# Reshaping a nanobody's interface with a Roadblock/LC7 protein

The target is a Roadblock/LC7 domain-containing protein from Bacteroidota.

Target sequence: MKITAFRLGNIVSLAYDPERYGVIISMDLSGQIHLSNKETPDDIRDTIGIEVTEKLLSKFGCETAIYINGTEIIISFSGKRVTVTIDGVSYQISFLHQLQNIFYVNTGQELIDLDRLIYLIHK

Starting nanobody, numbered sequentially along its chain: QVQLQESGGGSVQAGGSLTLSCAASGYTSSAGAMGWFRQAPGKENEGVAAIFLFNGRATYADSVKGRFTISRDNAKDTVYLRMNSLKPEDTAIYYCASFDLYLGRGSRIIYWGQGTQVTVSS

Folding the sequences together gives this model.
């Protein structure tokens, strides 16, 4: 799985309102999606990633050092650079969906409690 | 470094039209987007429309689809918001914003204009 691909469960925003987040809760082959915070469909081409910051991860209750089933995941910040290190292998990322996808691929679990998040970011 | 200057605001009656302009100076990136936000009295700031500078694709909030059109002058770093069929609910201060989707640098709202008032009377 590409770490840049969007999937169900990714947290994204729409380009016209980049400060408002939503979770992708449905997706079809034509590129039509539904976000958790809207009743009407959107086009995947209008989505943008959300910048990963220490503040954002703290807001979502994410630890930066995580140990699951013998796998170590470290999220490091150096200036504007974000590095995810998984058992000593490092990936440079920019966006939250990339972090979600790296974590899911390596652990089989979601980094962020999406049910709780949908409740918190629902209008 | 980058300055955004809005113009074209004013007062109109419901059903009327206005066109807002946003001129960017000191900005030369074609990798990002420009957009419009608005804030009505006592309400949160909300996104209205954006245009991706790379390919000219436009996207709109549901509340303005079919009534507003965002466009770009390819010869200038100027973005327009043509607003038709205006409603009293569209009354707000409208802000232009420029943000960089180009990556490794991350996408954010980088620069804001000063705002221009749009008033729609019933």
């Amino acid at each position: 799985m590409k770490i840049t691909a969007f999937r169900l469960g990714n947290i994204v925003s729409l380009a016209y309102d980049p400060e408002r987040y939503g979770v992708i809760i449905s997706m079809d082959l034509s590129g039509q999606i539904h976000l958790s915070n809207k009743e009407t469909p959107d086009d995947i081409r209008d989505t943008i990633g959300i910048e990963v910051t220490e503040k954002l991860l703290s807001k979502f209750g994410c630890e930066t050092a995580i140990y699951i089933n013998g796998t170590e995941i470290i999220i490091s910040f150096s200036g504007k650079r974000v590095t995810v290190t998984i058992d000593g292998v490092s990936y440079q990322i920019s966006f939250l969906h990339q972090l979600q996808n790296i974590f899911y691929v390596n652990t089989g679990q979601e980094l962020i409690d999406l049910d709780r998040l949908i409740y918190l970011i629902h209008k | 470094q980058v300055q955004l200057q809005e113009s074209g605001g004013g007062s109109v009656q419901a059903g009327g039209s206005l066109t807002l302009s946003c001129a960017a100076s000191g900005y030369t990136s074609s990798a990002g987007a420009m957009g419009w936000f608005r804030q009505a009295p006592g309400k949160e700031n909300e996104g209205v429309a954006a245009i991706f500078l790379f390919n000219g694709r436009a996207t709109y909030a549901d509340s303005v689809k079919g009534r507003f059109t965002i466009s770009r002058d390819n010869a200038k770093d100027t973005v327009y918001l043509r607003m038709n069929s205006l409603k009293p609910e569209d009354t707000a201060i409208y802000y232009c914003a420029s943000f960089d989707l180009y990556l490794g640098r991350g996408s954010r709202i980088i620069y804001w204009g000063q705002g221009t008032q749009v008033t729609v009377s019933s």

All structures and changes in binding described here are computed predictions, and none has been checked by measurement.

## CDR2 and its partners in CDR3

Step 1 makes the substitutions Ala50→Phe, Phe52→Ala and Ile109→His in the binder. Ala50 sits against the target's Ala15 and Tyr16, Phe52 against its Ala15, Asp46 and Ile48, and Ile109 against its Pro18 and Glu19. The variant ranks far lower than the starting design, which remains the baseline. The model finds no reliable placement for it. A ring at position 50 may crowd a tight spot while alanine at 52 leaves a gap, but the effects cannot be separated.

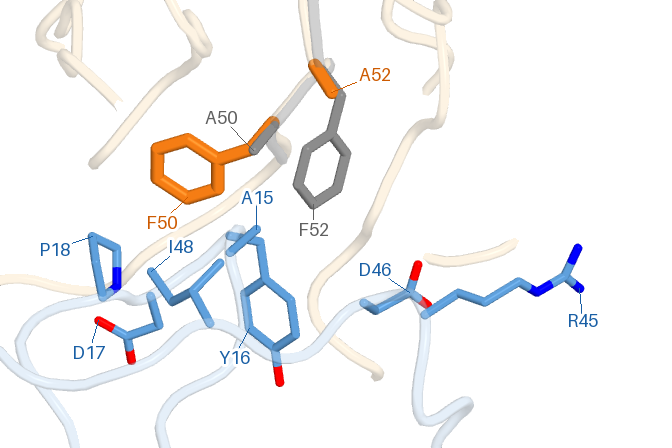
Phe52→Ala and Ala50→Phe are overlaid on the baseline pose near target Ala15, Tyr16 and Ile48, with old side chains gray, new ones orange and target residues blue. Here and below, any dashes link polar atoms that lie close in one sampled model; the discussion ignores those that don't recur across predictions.

Step 2 combines Arg57→Lys, Gly104→Arg and Arg108→Thr. Arg57 forms salt bridges with the target's Asp43 and Asp46 while lying against its like-charged Arg45. Arg108 pairs with target Glu51, and Gly104 has no lasting contact. By the model, this design is far less likely to bind, and its position is uncertain. Threonine cannot replace a salt bridge, and lysine keeps the charge but lacks arginine's broad hydrogen-bonding head, so either could contribute.

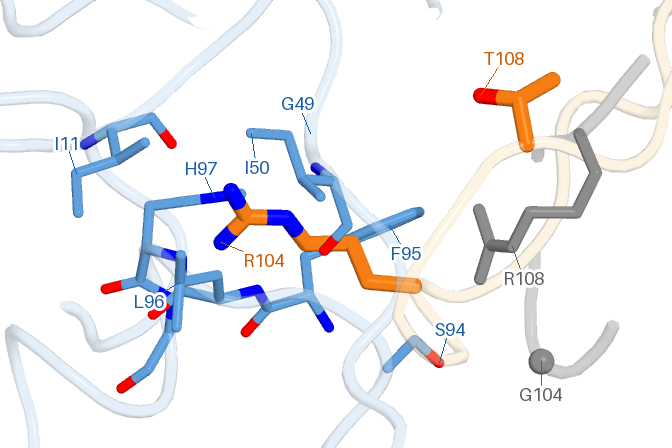
Gly104→Arg and Arg108→Thr are overlaid on the baseline pose near target Gly49, Ser94 and Phe95.

Step 3 pairs Arg57→Tyr with Thr59→Ile. Alongside the salt bridges of Arg57, Thr59 touches the target's Ala15 and Tyr16 and hydrogen-bonds to its Asp46. The pair ranks worse. The nanobody adopts a different pose, with Tyr57 on target Ser36 and Ile59 among target Leu117, Ile118 and Ile121. Removing both polar partners of target Asp46 probably makes the original site less attractive.

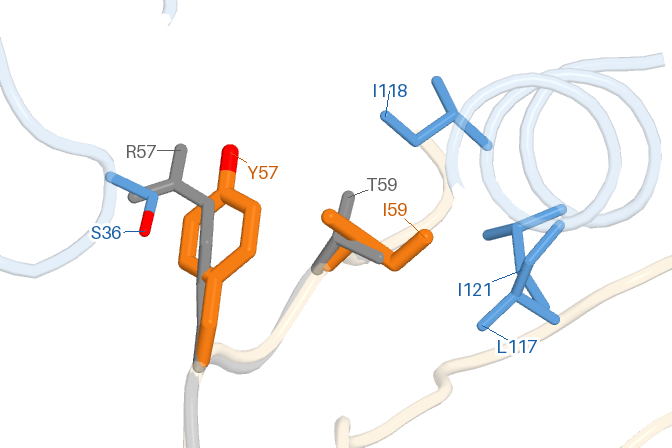
Thr59→Ile and Arg57→Tyr appear with target Ser36, Leu117, Ile118 and Ile121, the old binder overlaid on the new pose.

Step 4 introduces Arg57→Asn, Phe99→Asp and Ile109→Leu. Arg57 bridges the target's aspartates, Phe99 grazes its Ala15 and Pro18, and Ile109 rests on its Pro18 and Glu19. The result ranks far worse, with no dependable pose. Asparagine is probably a poor stand-in for a long, charged side chain, and Asp99 would bring a charge near nonpolar groups.

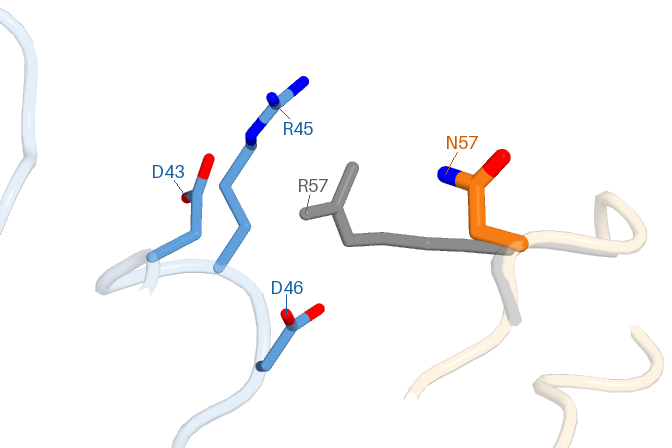
Arg57→Asn is overlaid on the baseline pose beside target Asp43, Arg45 and Asp46.

In step 5, Ala50→Ile changes the residue facing target Ala15 and Tyr16, together with Leu101→Phe and Ser107→Tyr. Leu101 and Ser107 both brush the target's Ile48, and Ser107 also its Phe95. Binding becomes far less likely, by the model, and no convincing complex emerges. All three side chains grow, so crowding is a plausible cause.

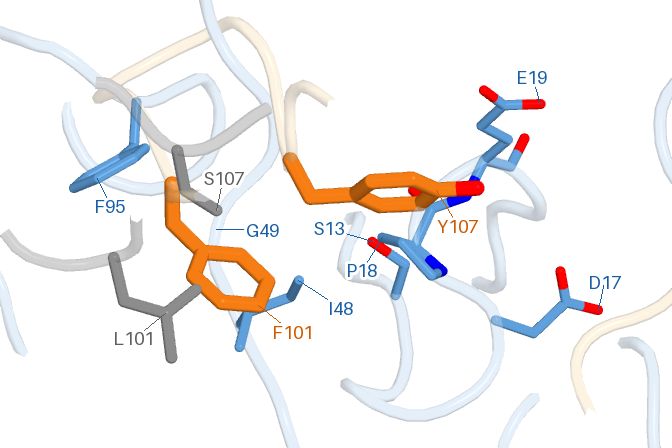
Ser107→Tyr and Leu101→Phe are overlaid on the baseline pose near target Pro18, Ile48 and Phe95.

Step 6 applies Ala50→Pro, Arg57→Asn and Phe99→Tyr, at positions that meet the target's Ala15 and Tyr16, its aspartate pair and, lightly, its Ala15 and Pro18. This variant ranks far lower and cannot be placed with confidence. Asn57 again gives up the charge, and proline may distort the binder's strand by removing a backbone hydrogen-bond donor.

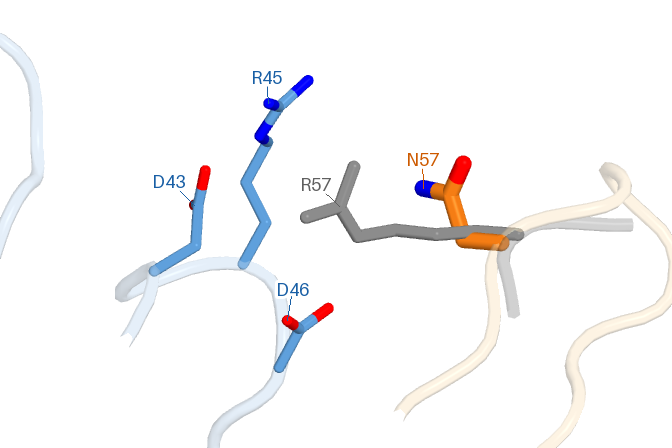
Arg57→Asn is shown on the baseline pose with target Asp43, Arg45 and Asp46.

Step 7 makes Thr59→Ser and Leu101→Phe. Thr59 contacts the target's Ala15, Tyr16 and Asp46, while Leu101 just reaches its Ile48. The design ranks lower, its pose unresolved. Serine keeps the hydroxyl, so the cost may lie in the missing methyl group, the bulkier residue at 101, or both.

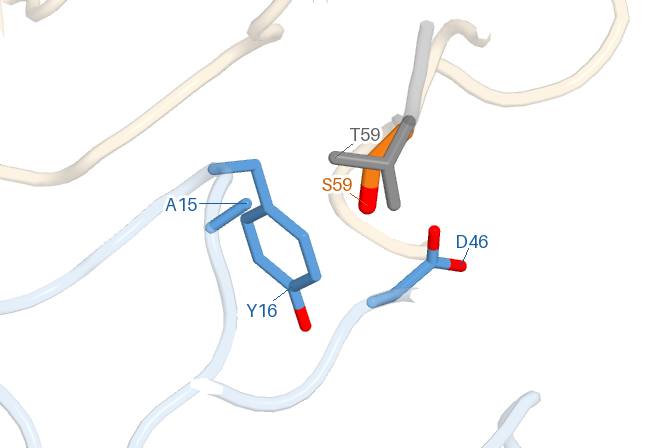
Thr59→Ser appears beside target Ala15, Tyr16 and Asp46.

Step 8 tries Ala50→Gln, opposite target Ala15 and Tyr16, with Ile109→Met, opposite target Pro18 and Glu19. The model rates it far less likely to bind, so the starting design is still the baseline. No trustworthy contacts are available. Every replacement of Ala50 has accompanied a large drop, which suggests little room there, although none comes alone.

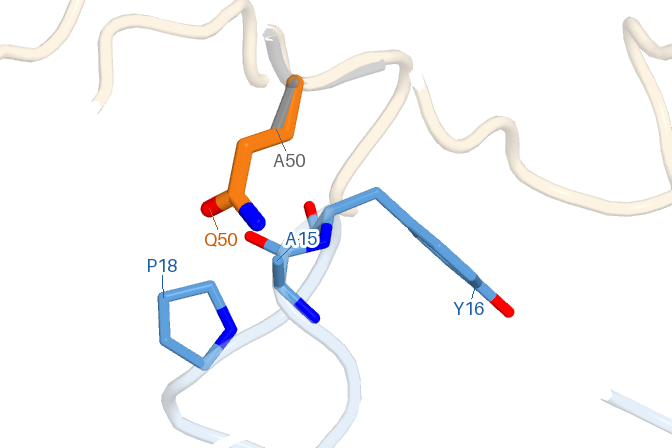
Ala50→Gln is overlaid on the baseline pose near target Ala15, Tyr16 and Pro18.

## The middle of CDR3 and nearby CDR1

Step 9 brings Phe99→Leu, Tyr102→Asp and Leu103→Thr. Phe99 skims the target's Ala15 and Pro18, Leu103 skims its Phe95, and Tyr102 has no consistent partner. The variant ranks better, and all three substitutions enter the baseline. Leu99 now sits firmly against target Pro18, Asp102 lightly meets target Ser94 and Phe95, and Thr103 makes no regular contact. Leucine may fit the proline ring better than phenylalanine does, and polar residues may suit the loosely engaged positions 102 and 103.

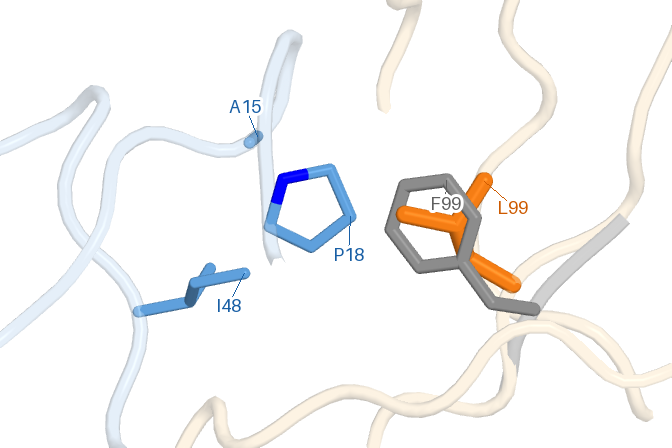
Phe99→Leu appears with target Ala15, Pro18 and Ile48.

Step 10 combines Ala33→Ile in CDR1 with Arg105→Thr. Ala33 has no stable contact, whereas Arg105 hydrogen-bonds to the backbone of target Thr47 and, through its own backbone, to that of target Gly49. By the model, the pair is more likely to bind, and both are kept. Ile33 reaches target Ile48, and Thr105 lies against target Lys80 and Arg81.

The pose also shifts. The binder's Leu101 settles on target Phe95, the backbones of its Thr103 and Gly104 hydrogen-bond to target Ser94, and its Ile109 leaves target Pro18. The gain may come from this reseating of the loop as much as from either side chain.

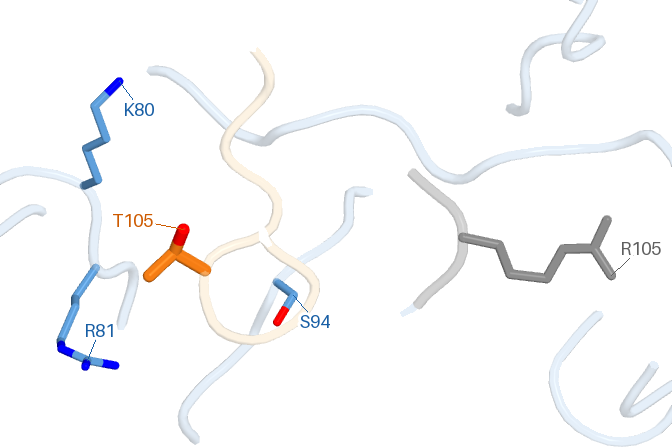
Arg105→Thr appears with target Lys80, Arg81 and Ser94, the old binder overlaid on the new pose.

Step 11 makes Thr105→Arg and Ile110→Tyr. Thr105 touches the target's Lys80 and Arg81, and Ile110 its Glu19. The ranking is essentially unchanged, and the baseline stays. Arg105 only grazes target Ser94, while Tyr110 rests on target Pro18. The binder's Leu101 and Thr103 lose their contacts with target Phe95 and Ser94. Either the tyrosine offsets these losses, or those contacts matter less than they appear to.

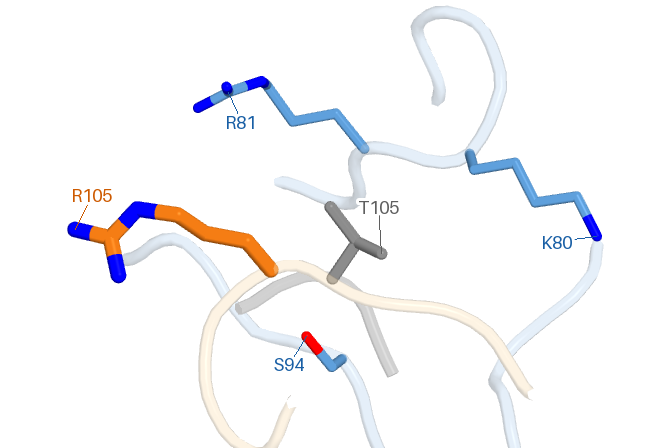
Thr105→Arg is shown near target Lys80, Arg81 and Ser94.

Step 12 introduces Leu101→Gln, Gly104→Leu and Thr105→Asp, at positions touching the target's Phe95, its Ser94, and its Lys80 and Arg81, respectively. The design ranks far worse and has no well-defined pose. Aspartate looks complementary to those basic residues, but any benefit may be outweighed by a polar group at 101 or by the loss of glycine's backbone freedom at 104.

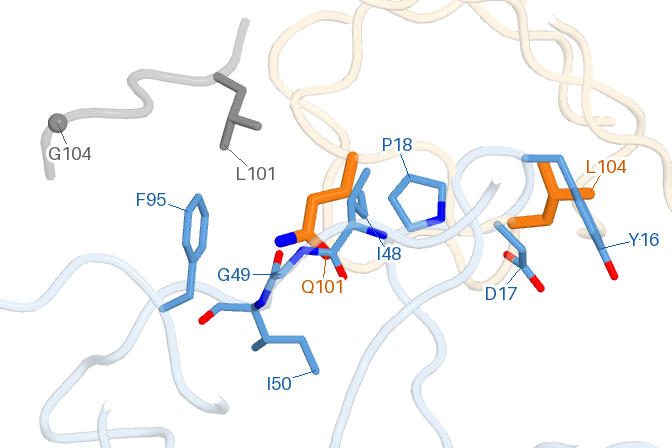
Leu101→Gln and Gly104→Leu are overlaid on the baseline pose near target Pro18, Ile48 and Phe95.

## Around the target's Pro18 and Ile48

Step 13 applies Phe52→Tyr, Leu99→Val and Gly106→Phe. Phe52 lies against the target's Ala15, Asp46 and Ile48, Leu99 covers its Pro18, and Gly106 brushes its Glu51, Ser94 and Phe95. The combination ranks far lower. Tyr52 keeps target Ala15 and hydrogen-bonds to the backbone of target Arg45, but gives up the other contacts. Val99 scarcely reaches target Pro18, and Phe106 only skims target Ser94. The binder's Leu101, Thr105 and Arg108 also lose their packing against target Phe95, Lys80 and Pro18, respectively. A new hydrogen bond apparently cannot repay such widespread loosening.

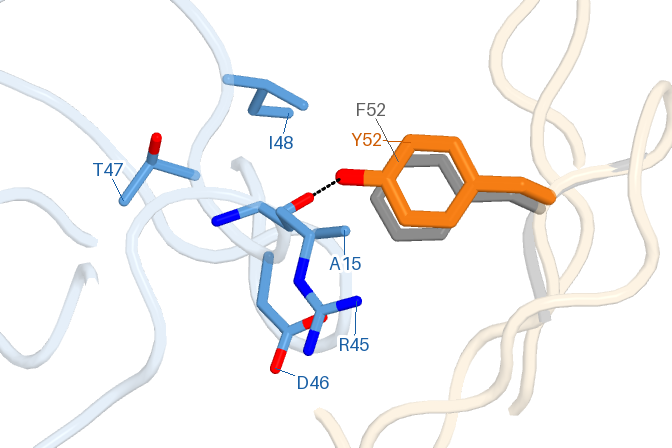
Phe52→Tyr appears with target Ala15, Arg45, Asp46 and Ile48.

Step 14 pairs Leu101→Ile with Ile109→Glu. Leu101 rests on target Phe95, and Ile109 by now has no persistent contact. The variant ranks higher and becomes the baseline. Ile101 touches both Ile48 and Phe95 of the target, while Glu109 stays unengaged. The binder's Ile33 and Arg108 lose their packing against target Ile48 and Pro18, respectively. Isoleucine's branching may fit better between the two hydrophobic residues. Glu109 could also contribute, though the contacts do not show how.

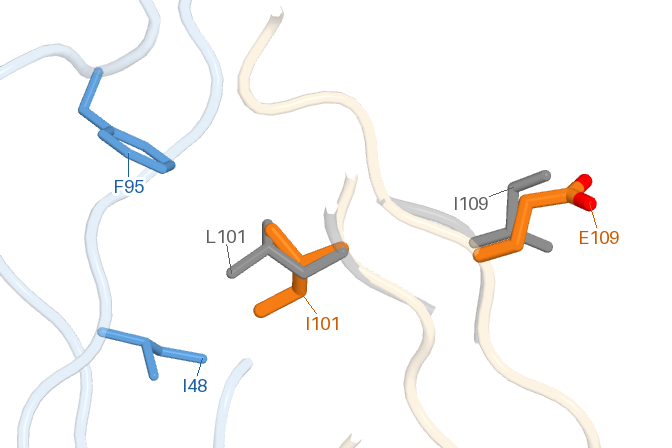
Leu101→Ile and Ile109→Glu are shown with target Ile48 and Phe95.

Step 15 makes Phe52→Met and Arg108→Tyr. Phe52 covers the target's Ala15, Asp46 and Ile48, and Arg108 now hydrogen-bonds to the backbone of its Pro18 and Gly49. The model finds this design far less likely to bind and offers no reliable pose. Tyrosine probably cannot reproduce arginine's spread of hydrogen bonds, and flexible methionine may replace a flat ring poorly.

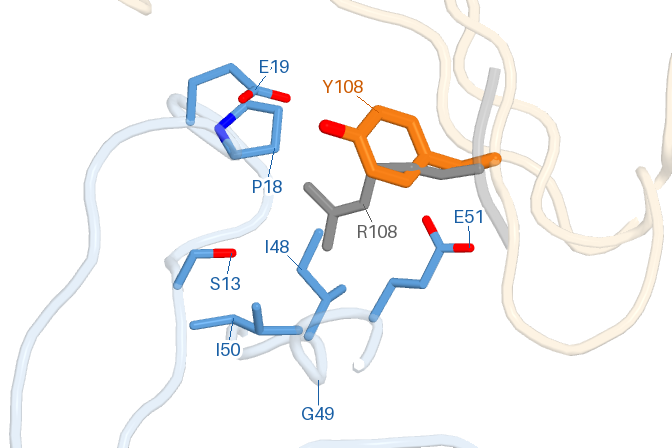
Arg108→Tyr is overlaid on the baseline pose near target Pro18, Gly49 and Glu51.

Step 16 tries Thr59→Phe and Leu99→Phe. Thr59 touches the target's Tyr16 and hydrogen-bonds to its Asp46, while Leu99 meets its Pro18. The pair ranks far worse and is not kept. The placement is uncertain, but a ring at 59 removes the hydroxyl and may crowd the site, and Phe99 may undo the closer fit of leucine.

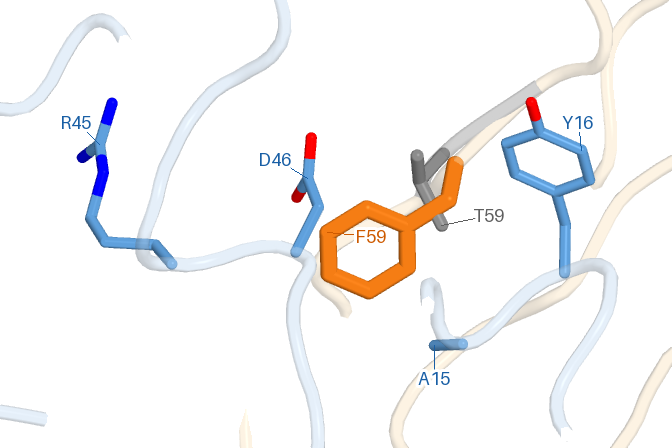
Thr59→Phe is overlaid on the baseline pose near target Ala15, Tyr16 and Asp46.

## The whole interface

The best design comes from step 14 and ranks far better than the start. It carries Ala33→Ile, Phe99→Leu, Leu101→Ile, Tyr102→Asp, Leu103→Thr, Arg105→Thr and Ile109→Glu, and its interface is predicted with confidence.

Final sequence: QVQLQESGGGSVQAGGSLTLSCAASGYTSSAGIMGWFRQAPGKENEGVAAIFLFNGRATYADSVKGRFTISRDNAKDTVYLRMNSLKPEDTAIYYCASLDIDTGTGSREIYWGQGTQVTVSS

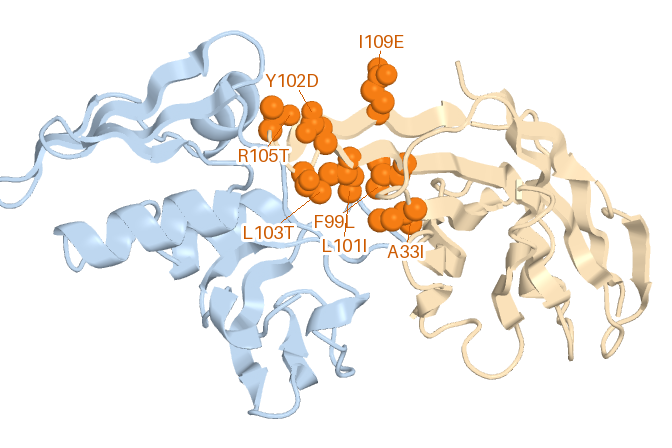
The final complex shows the target in pale blue and the binder in pale orange, with side chains that differ from the start as orange spheres.

The predictions favor keeping CDR2 as it is: small Ala50 against the target's Ala15 and Tyr16, aromatic Phe52 beside its Ile48, positive Arg57 at its Asp43 and Asp46, and compact Thr59 offering a hydroxyl to that same Asp46. Three framework residues, never varied, add support: Phe37 on target Pro18, Ala61 on target Tyr16, and Asp62 at target Lys38 and Thr40.

In CDR3, the predictions favor medium-sized aliphatic side chains, with Leu99 on target Pro18 and Ile101 between target Ile48 and Phe95. Around them, the backbones of Thr103 and Gly104 bond to target Ser94, small polar Thr105 and Ser107 meet target Lys80, Arg108 bonds to the target's backbone, and Ile110 rests on target Glu19.

The model disfavors designs that add bulk at binder positions 50, 59, 104, 106 or 107, replace Phe52, Arg57 or Arg108, or put a ring or polar group at 101. Because every step changes several residues, these preferences are inferred from combinations.